# A minibinder for a dinitrogenase iron-molybdenum cofactor biosynthesis protein

The target is a dinitrogenase iron-molybdenum cofactor biosynthesis protein from Thermoproteaceae.

Target sequence: MIIVIPVVESNGKYYLSPHFGKAPKYAFIEVKGKEFNIVDVVNNPVPPSIEGGGRGRAIADLIISKGAEAVIALEVGPGAFRFLKEANIRIYYYPPRRGLIPIEDALDAFINGKLEEGLEPREID

Starting binder: EEEEEEEDILEFDSYEEFLYYIYRNAYKSGNYLLFDLILEELDSLNYSDGDGSKSAVWWEDDDGKYYLRLKAFKKLFKKAAKLLKEEEEEEQQ

Co-folded model of the target and the binder:
């Protein structure tokens, strides 16, 4: 299955972006059993200076176009949440902590069934 | 004799906490692309020296802790923010 994670990058390593809609990049990961590999990393389709509606839809459209079935994130705002759920994309929330979270930690938690599906938007301020 | 102000050096227990500090500052500025640009600038100043010279912007010590010179970081942050703003103005023209 394909999942998507909003990420920041440092030295070729990816970390879960604390913010979904304003993440610099989105990593698409193929998960097979207990194994995973990154199949694509794409830039946020919306420039940071653009305000107003449409950000959530543009990101959801990207996610749909890549065939992702689920998202792992720290937060998802109400607009993006609605668009993802309309597309039958599951949302899993990783617990926040002090320090950036390597995507391997998030993926391991997902693969081992440690994450519960989110049923409502969550924003961390 | 002149007294020099001690320069603030921030300490982090891990690379992930160091990165988180940079991320928070970039996000507060409203332009998350600053995170990538700042990391590129910090990487170009990359240190393999564990003791951190007085000219170092950041370094790792033998105990795996990370350090960042606040004054140098603020200067680098302002430079990066200015570059992104100039690029946005050119694209809008």
């Amino acid at each position: 299955m394909i999942i998507v994670i909003p990420v920041v990058e440092s030295n070729g390593k990816y970390y879960l972006s604390p913010h979904f809609g304003k993440a610099p990049k989105y990593a698409f990961i193929e998960v097979k059993g207990k194994e995973f590999n990154i199949v694509d990393v794409v830039n946020n389709p919306v420039p940071p200076s653009i305000e107003g509606g449409g950000r959530g839809r543009a990101i959801a459209d990207l996610i749909i176009s890549k065939g992702a079935e689920a998202v792992i994130a720290l937060e998802v705002g109400p607009g993006a949440f609605r668009f993802l759920k309309e597309a039958n994309i599951r949302i899993y929330y990783y617990p926040p902590r002090r320090g950036l979270i390597p995507i391997e930690d998030a993926l391991d938690a997902f693969i081992n069934g440690k994450l519960e599906e989110g049923l409502e938007p969550r924003e961390i301020d | 004799e002149e007294e020099e102000e001690e320069e603030d050096i921030l300490e982090f227990d891990s690379y992930e906490e160091f990165l988180y500090y940079i991320y928070r500052n970039a996000y507060k500025s409203g332009n998350y692309l600053l995170f990538d640009l700042i990391l590129e600038e910090l990487d170009s100043l990359n240190y393999s020296d564990g003791d951190g010279s007085k000219s170092a912007v950041w370094w790792e010590d033998d105990d795996g802790k990370y350090y960042l010179r606040l004054k140098a970081f603020k200067k680098l942050f302002k430079k990066a923010a200015k570059l992104l703003k100039e690029e946005e103005e050119e694209e809008q023209q």

All structures and effects below come from computational prediction, not measurement, and real binding may differ.

## Helix 2 beside target E9 and K25

The first mutant of the binder is F35→I/D36→Q, and predicted affinity rises sharply. Both positions lie in helix 2. F35 rests against target V8, whereas I35 sits against target P24, and binder L39 takes up the contact with V8. D36 only grazes target E9, P24 and K25. The longer, neutral Q36 lies against all three and hydrogen bonds to the backbone of E9. Better reach without a negative charge beside E9 is a plausible advantage, although the two changes share the credit. This mutant becomes the template, the best design so far, on which further changes are made.

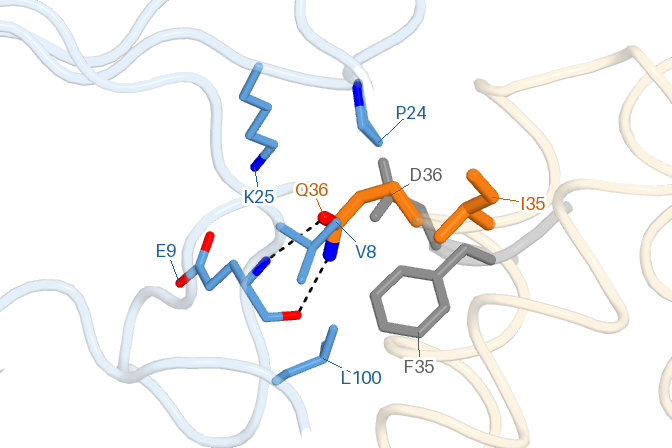
F35→I and D36→Q near target V8, E9, P24 and K25, with old side chains in gray, new ones in orange and target residues in blue. Here and below, any dashes link polar atoms that lie close in one sampled model; the description keeps to bonds found in a majority of the models.

With Q36→E/D43→E, computed binding goes down steeply. E36 keeps the backbone hydrogen bond and gains a salt bridge to target K25, but it also brings its charge close to target E9. Further along helix 2, D43 hydrogen bonds to target S10 and the backbone of N11, while E43 merely touches N11. Charge repulsion, the lost bonds or both may outweigh the salt bridge. The template stays.

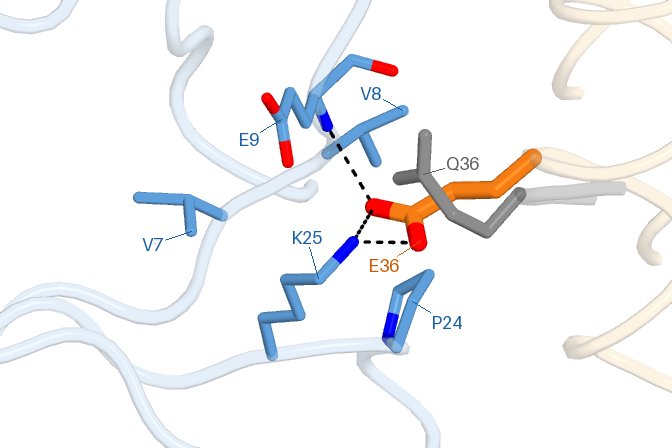
Q36→E beside target E9, P24 and K25.

## The binder's tyrosines and their neighbors

Y20→M/G30→F is predicted to weaken binding greatly. In helix 1, Y20 covers target G99 and L100, while G30, in the following loop, just brushes target P48. The mutant has no reliable placement on the target, so its contacts are unknown. Methionine may be a poor substitute for the ring, or phenylalanine may be too bulky for the loop.

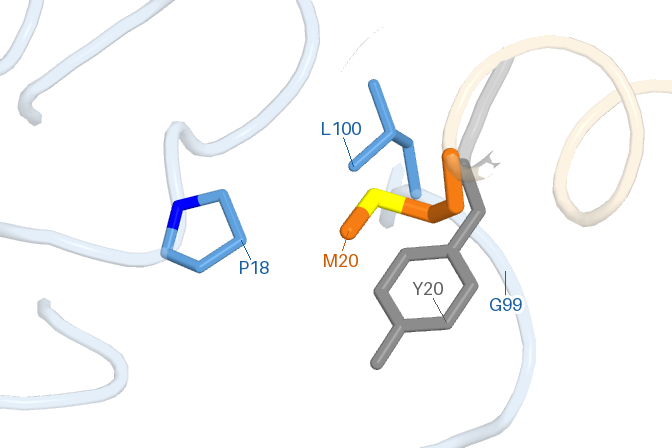
Y20→M overlaid on the template's pose, near target P18, G99 and L100.

For Y15→V/Y23→N, the predicted effect is strongly negative. Both changes are in helix 1. Binder Y15 hydrogen bonds to target S10, which a valine side chain cannot do. Y23 lies among target V8, P18, H19 and L100 and hydrogen bonds to both the side chain and backbone of H19. Asparagine is probably too short to do the same. The model cannot settle on a complex, and neither change is carried forward.

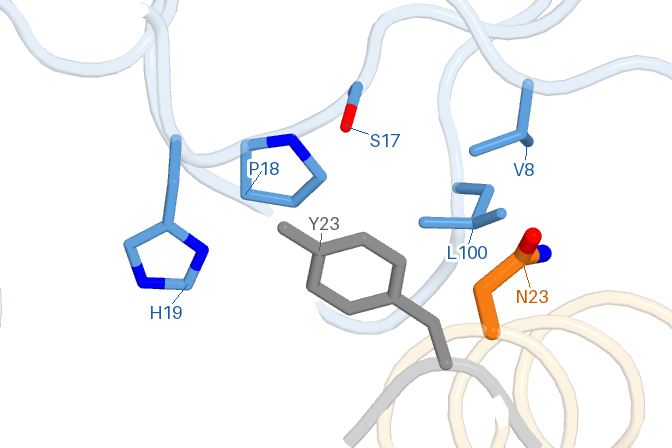
Y23→N overlaid on the template's pose, among target V8, P18, H19 and L100.

Predicted affinity falls a long way with E16→Q/L39→A, and the binder's position becomes uncertain. E16, in helix 1, contacts target G99, L100 and P102 and forms a backbone-to-backbone hydrogen bond with L100. Glutamine could in principle keep that bond. In helix 2, alanine removes most of the nonpolar side chain that L39 sets against target V8. That loss is easier to rationalize, but the pair does not separate the effects.

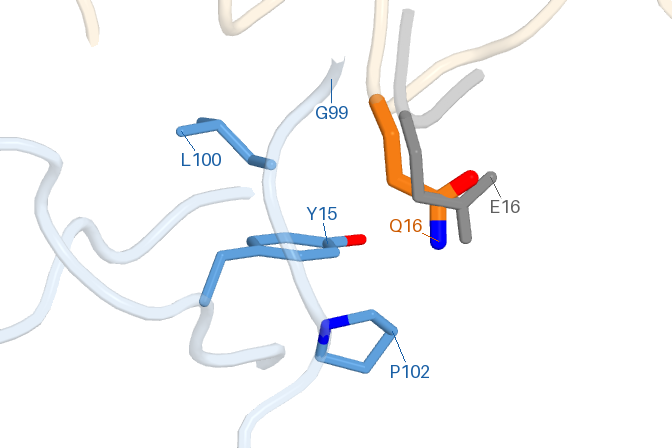
E16→Q beside target Y15, G99, L100 and P102.

Y32→L/D43→L, at opposite ends of helix 2, is expected to hurt badly. Y32 touches target K22, A23, N44 and P48 and hydrogen bonds to R55 and the backbone of V46. D43 makes its bonds to target S10 and N11. No dependable complex emerges, but leucine side chains cannot hydrogen bond, so these sites may need more than nonpolar bulk.

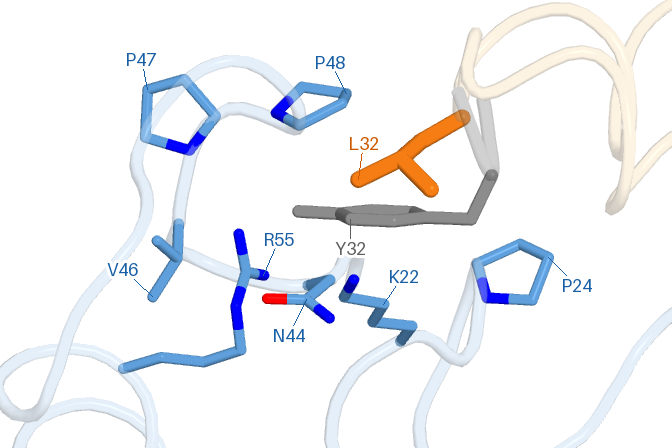
Y32→L overlaid on the template's pose, near target K22, N44, V46, P48 and R55.

L33→F/D43→S leaves computed binding about level. In helix 2, F33 keeps the leucine's contact with target P48 and also reaches N44. S43 gives up the aspartate's hydrogen bonds and only skims target S10 and N11. Either a gain offsets a loss, or neither change matters much. The bonds of D43 thus appear dispensable, at least alongside F33. The template is retained.

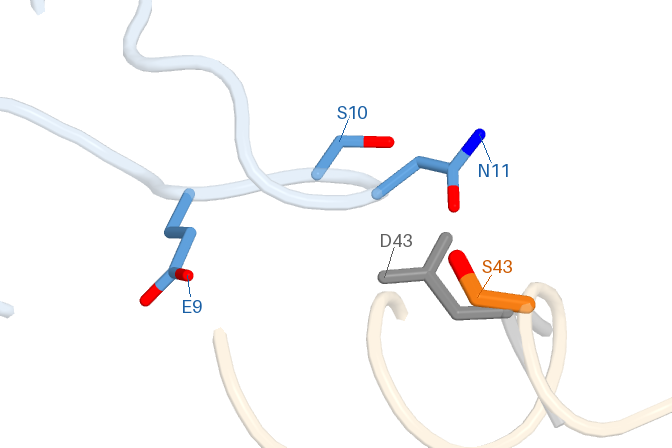
D43→S next to target E9, S10 and N11.

With Y20→Q/A80→V, predicted affinity rises. Q20 preserves the tyrosine's contacts with target G99 and L100 and adds a hydrogen bond to the backbone of G99. Binder E17 also comes against target R98. Position 80, in helix 3, has no lasting contact with the target before or after. An amide suits exposed loop backbone in a way that the methionine tried earlier cannot, so Q20 is the likelier contributor, though an indirect effect of V80 remains possible. Both changes enter the template.

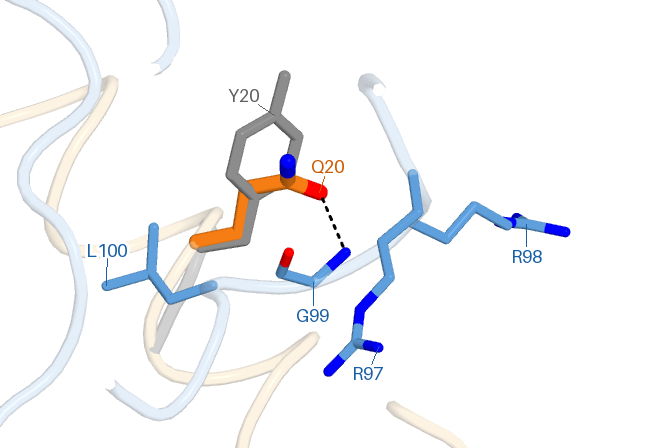
Y20→Q beside target R97, R98, G99 and L100.

## The binder's termini and helix 2

E1→D/Q36→E sends computed binding far down, leaving no trustworthy pose. Position 1, at the binder's N-terminus, has no steady contact with the target in the template. Q36 does, and glutamate keeps its shape while replacing the neutral amide with a negative charge. Repulsion from target E9 is therefore the more natural explanation.

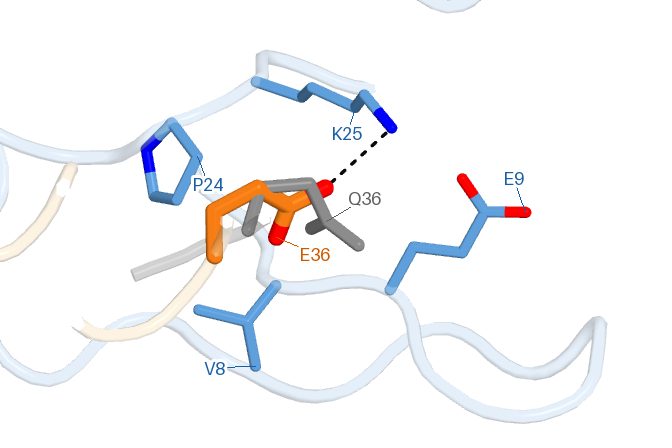
Q36→E near target V8, E9, P24 and K25.

The predicted effect of E7→G/I35→F is also heavily negative. E7 lies in the N-terminal loop, without regular target contact. The other change restores the starting phenylalanine where I35 meets target P24. With no credible complex to inspect, we can only infer that the ring fits less well than isoleucine. Added flexibility from glycine could also contribute.

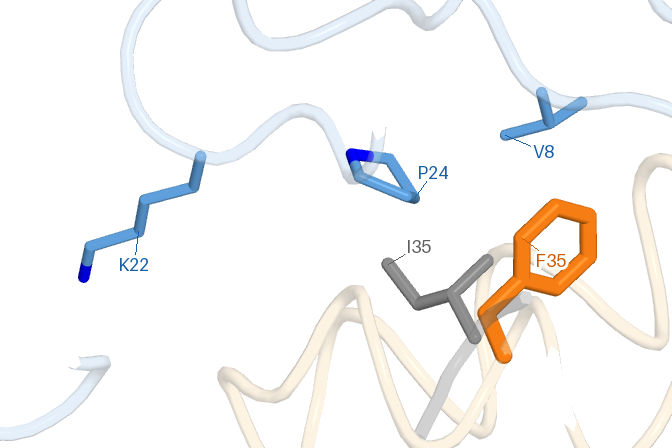
I35→F overlaid on the template's pose, near target V8, K22 and P24.

E5→L/Q92→N makes essentially no difference to predicted affinity. Position 5 is in the N-terminal loop and position 92 is near the end of helix 3. Neither engages the target consistently with its old or new side chain, which fits the outcome. The changes are not kept.

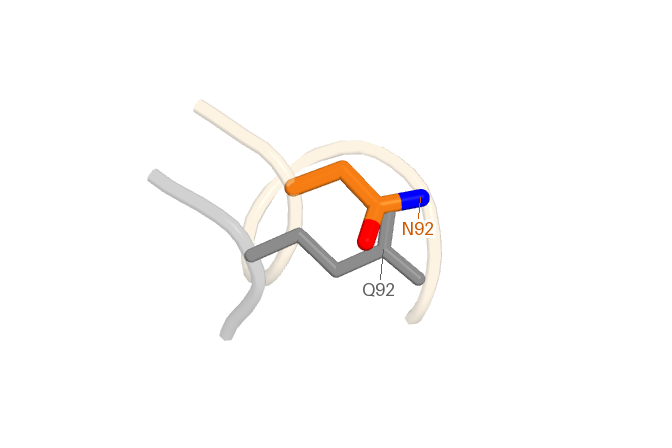
Q92→N, with no target residue close enough to be drawn.

D43→E/V57→T is predicted to weaken binding. This time E43 retains the hydrogen bonds to target S10 and the backbone of N11, though its close contact shifts from S10 to N11. Loop position 57 stays clear of the target as either residue. The contacts do not readily explain the decline. A longer side chain may sit less comfortably at 43, or T57 may affect the binder's own fold.

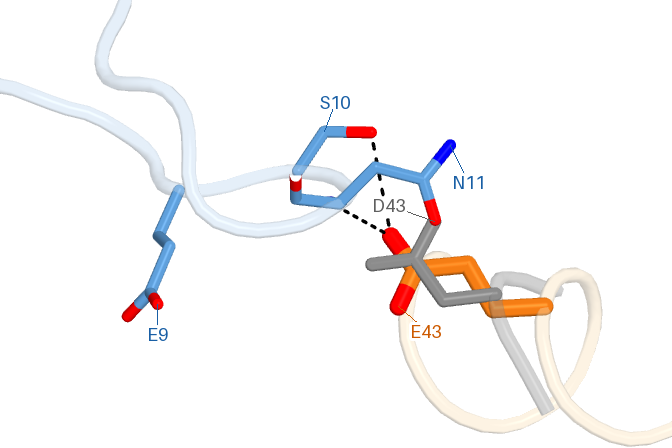
D43→E beside target E9, S10 and N11.

## Around target H19, K22 and P24

Y27→A/Q36→E is expected to hurt considerably, and the model finds no convincing arrangement for the two proteins. Y27, late in helix 1, leans on target H19 and K22, which alanine is probably too small to reach. Because the mutant also carries the suspect acid at 36, it cannot tell us how much Y27 is worth.

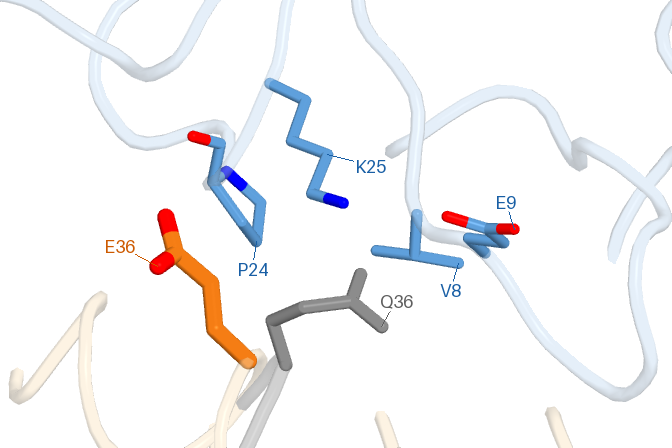
Q36→E overlaid on the template's pose, near target E9, P24 and K25.

With G30→I/I35→L, computed binding goes down markedly. G30 hardly meets target P48, whereas I30 presses against target K22. L35 still touches target P24. Elsewhere, binder Y15 and E16 gain contact with target Y15, and binder Y32 with target A23. However, binder Y23, Q36 and L39 lose contact with target L100, E9 and V8, respectively. Extra bulk in the loop or a different branching pattern at 35 may shift the binder into a poorer fit.

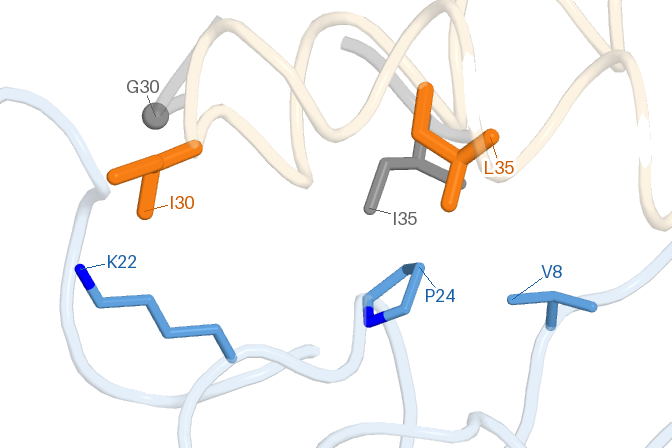
G30→I and I35→L near target V8, K22 and P24.

For Q36→E/N46→G, predicted affinity falls steeply and the pose is unresolved. N46, in the loop after helix 2, has no persistent target contact. Glycine might loosen that loop, but the only change at the interface is the replacement of the neutral Q36 by an acid beside target E9.

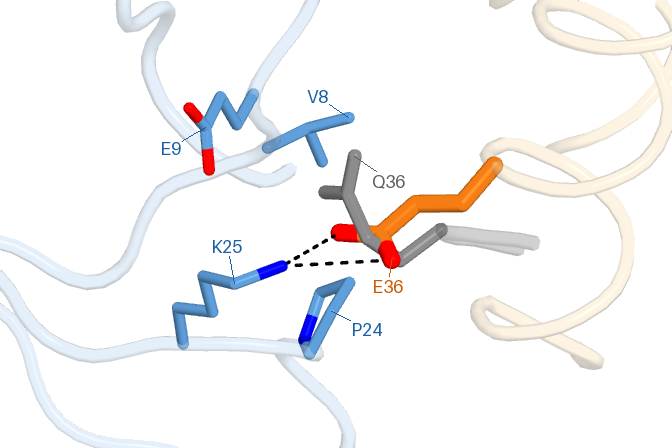
Q36→E beside target V8, E9, P24 and K25.

## Helix 1 and the polar sites of helix 2

E17→D/Q36→E has a large negative predicted effect. E17, in helix 1, lies against target R98. Aspartate keeps the charge but has less reach and favors helices less. No well-defined complex shows whether that matters, and E36 has accompanied a similar drop with every other partner change.

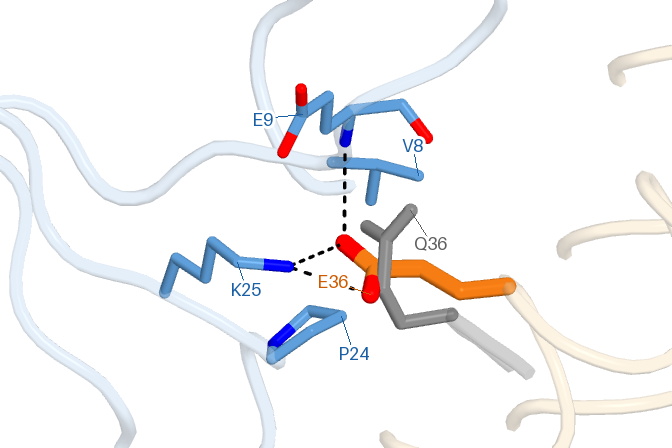
Q36→E with target E9, P24 and K25 nearby.

Y23→S/Y27→S is predicted to weaken binding severely, and the binder no longer docks in a definite way. In the template, Y23 nestles among target V8, S17, P18, H19 and L100 and hydrogen bonds to S17 and H19. A helical turn later, Y27 covers target H19 and K22. Serine keeps a hydroxyl but lacks the ring, which suggests that reach and broad contact matter at one or both positions.

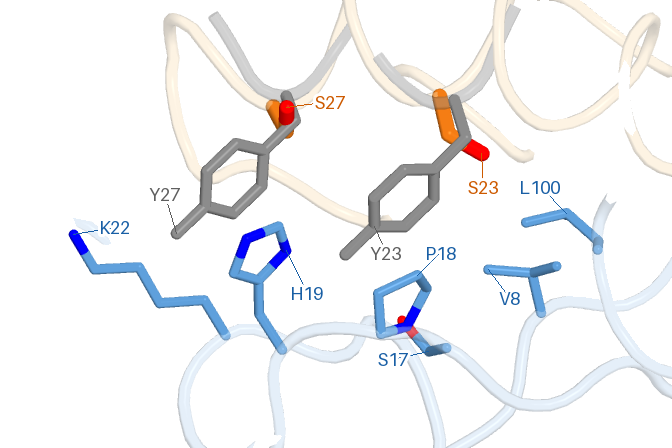
Y23→S and Y27→S overlaid on the template's pose, near target S17, P18, H19, K22 and L100.

Computed binding goes down sharply with Q36→D/D43→E, again without a reliable pose. D36 restores the short starting acid in place of the amide that bonds to the backbone of target E9. E43 lengthens the side chain facing target S10 and N11. Each has appeared in a less favorable design already, so both may contribute.

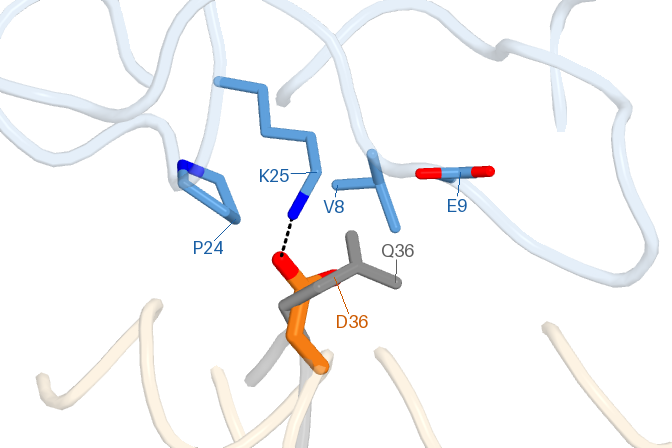
Q36→D near target V8, E9, P24 and K25.

## What the target asks of a binder

The best design overall carries Y20→Q/F35→I/D36→Q/A80→V. Its predicted binding is much stronger than that of the starting binder, and its interface is modelled with confidence.

Final binder: EEEEEEEDILEFDSYEEFLQYIYRNAYKSGNYLLIQLILEELDSLNYSDGDGSKSAVWWEDDDGKYYLRLKAFKKLFKKVAKLLKEEEEEEQQ

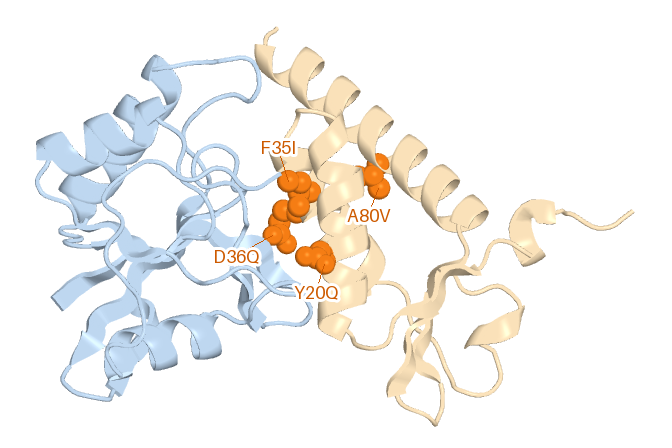
The final complex, with the target in pale blue, the binder in pale orange and side chains that differ from the start as orange spheres.

Every mutant combines two changes, so the preferences at individual positions are inferences. On helix 1, the predictions favor a large aromatic side chain with a hydroxyl at 23, reaching target S17, P18 and H19, with Y27 alongside. Glutamine at 20 suits the backbone of target G99. Binder Y15 bonds to target S10, while E16, E17 and L19 meet the target loop around R98 and L100.

On helix 2, the predictions favor tyrosine at 32 near target V46 and P48, isoleucine at 35 against P24, and leucine at 39 against V8. Position 43 appears to prefer a short polar side chain. The most consistent preference is for neutral glutamine at 36: every mutant that puts an acid there fares far worse, even when it forms a salt bridge to target K25.

Beyond an acid at 36, the predictions argue against shrinking Y23, Y27, Y32 or L39, replacing I35 with phenylalanine or leucine, lengthening D43, or putting a bulky side chain in place of G30.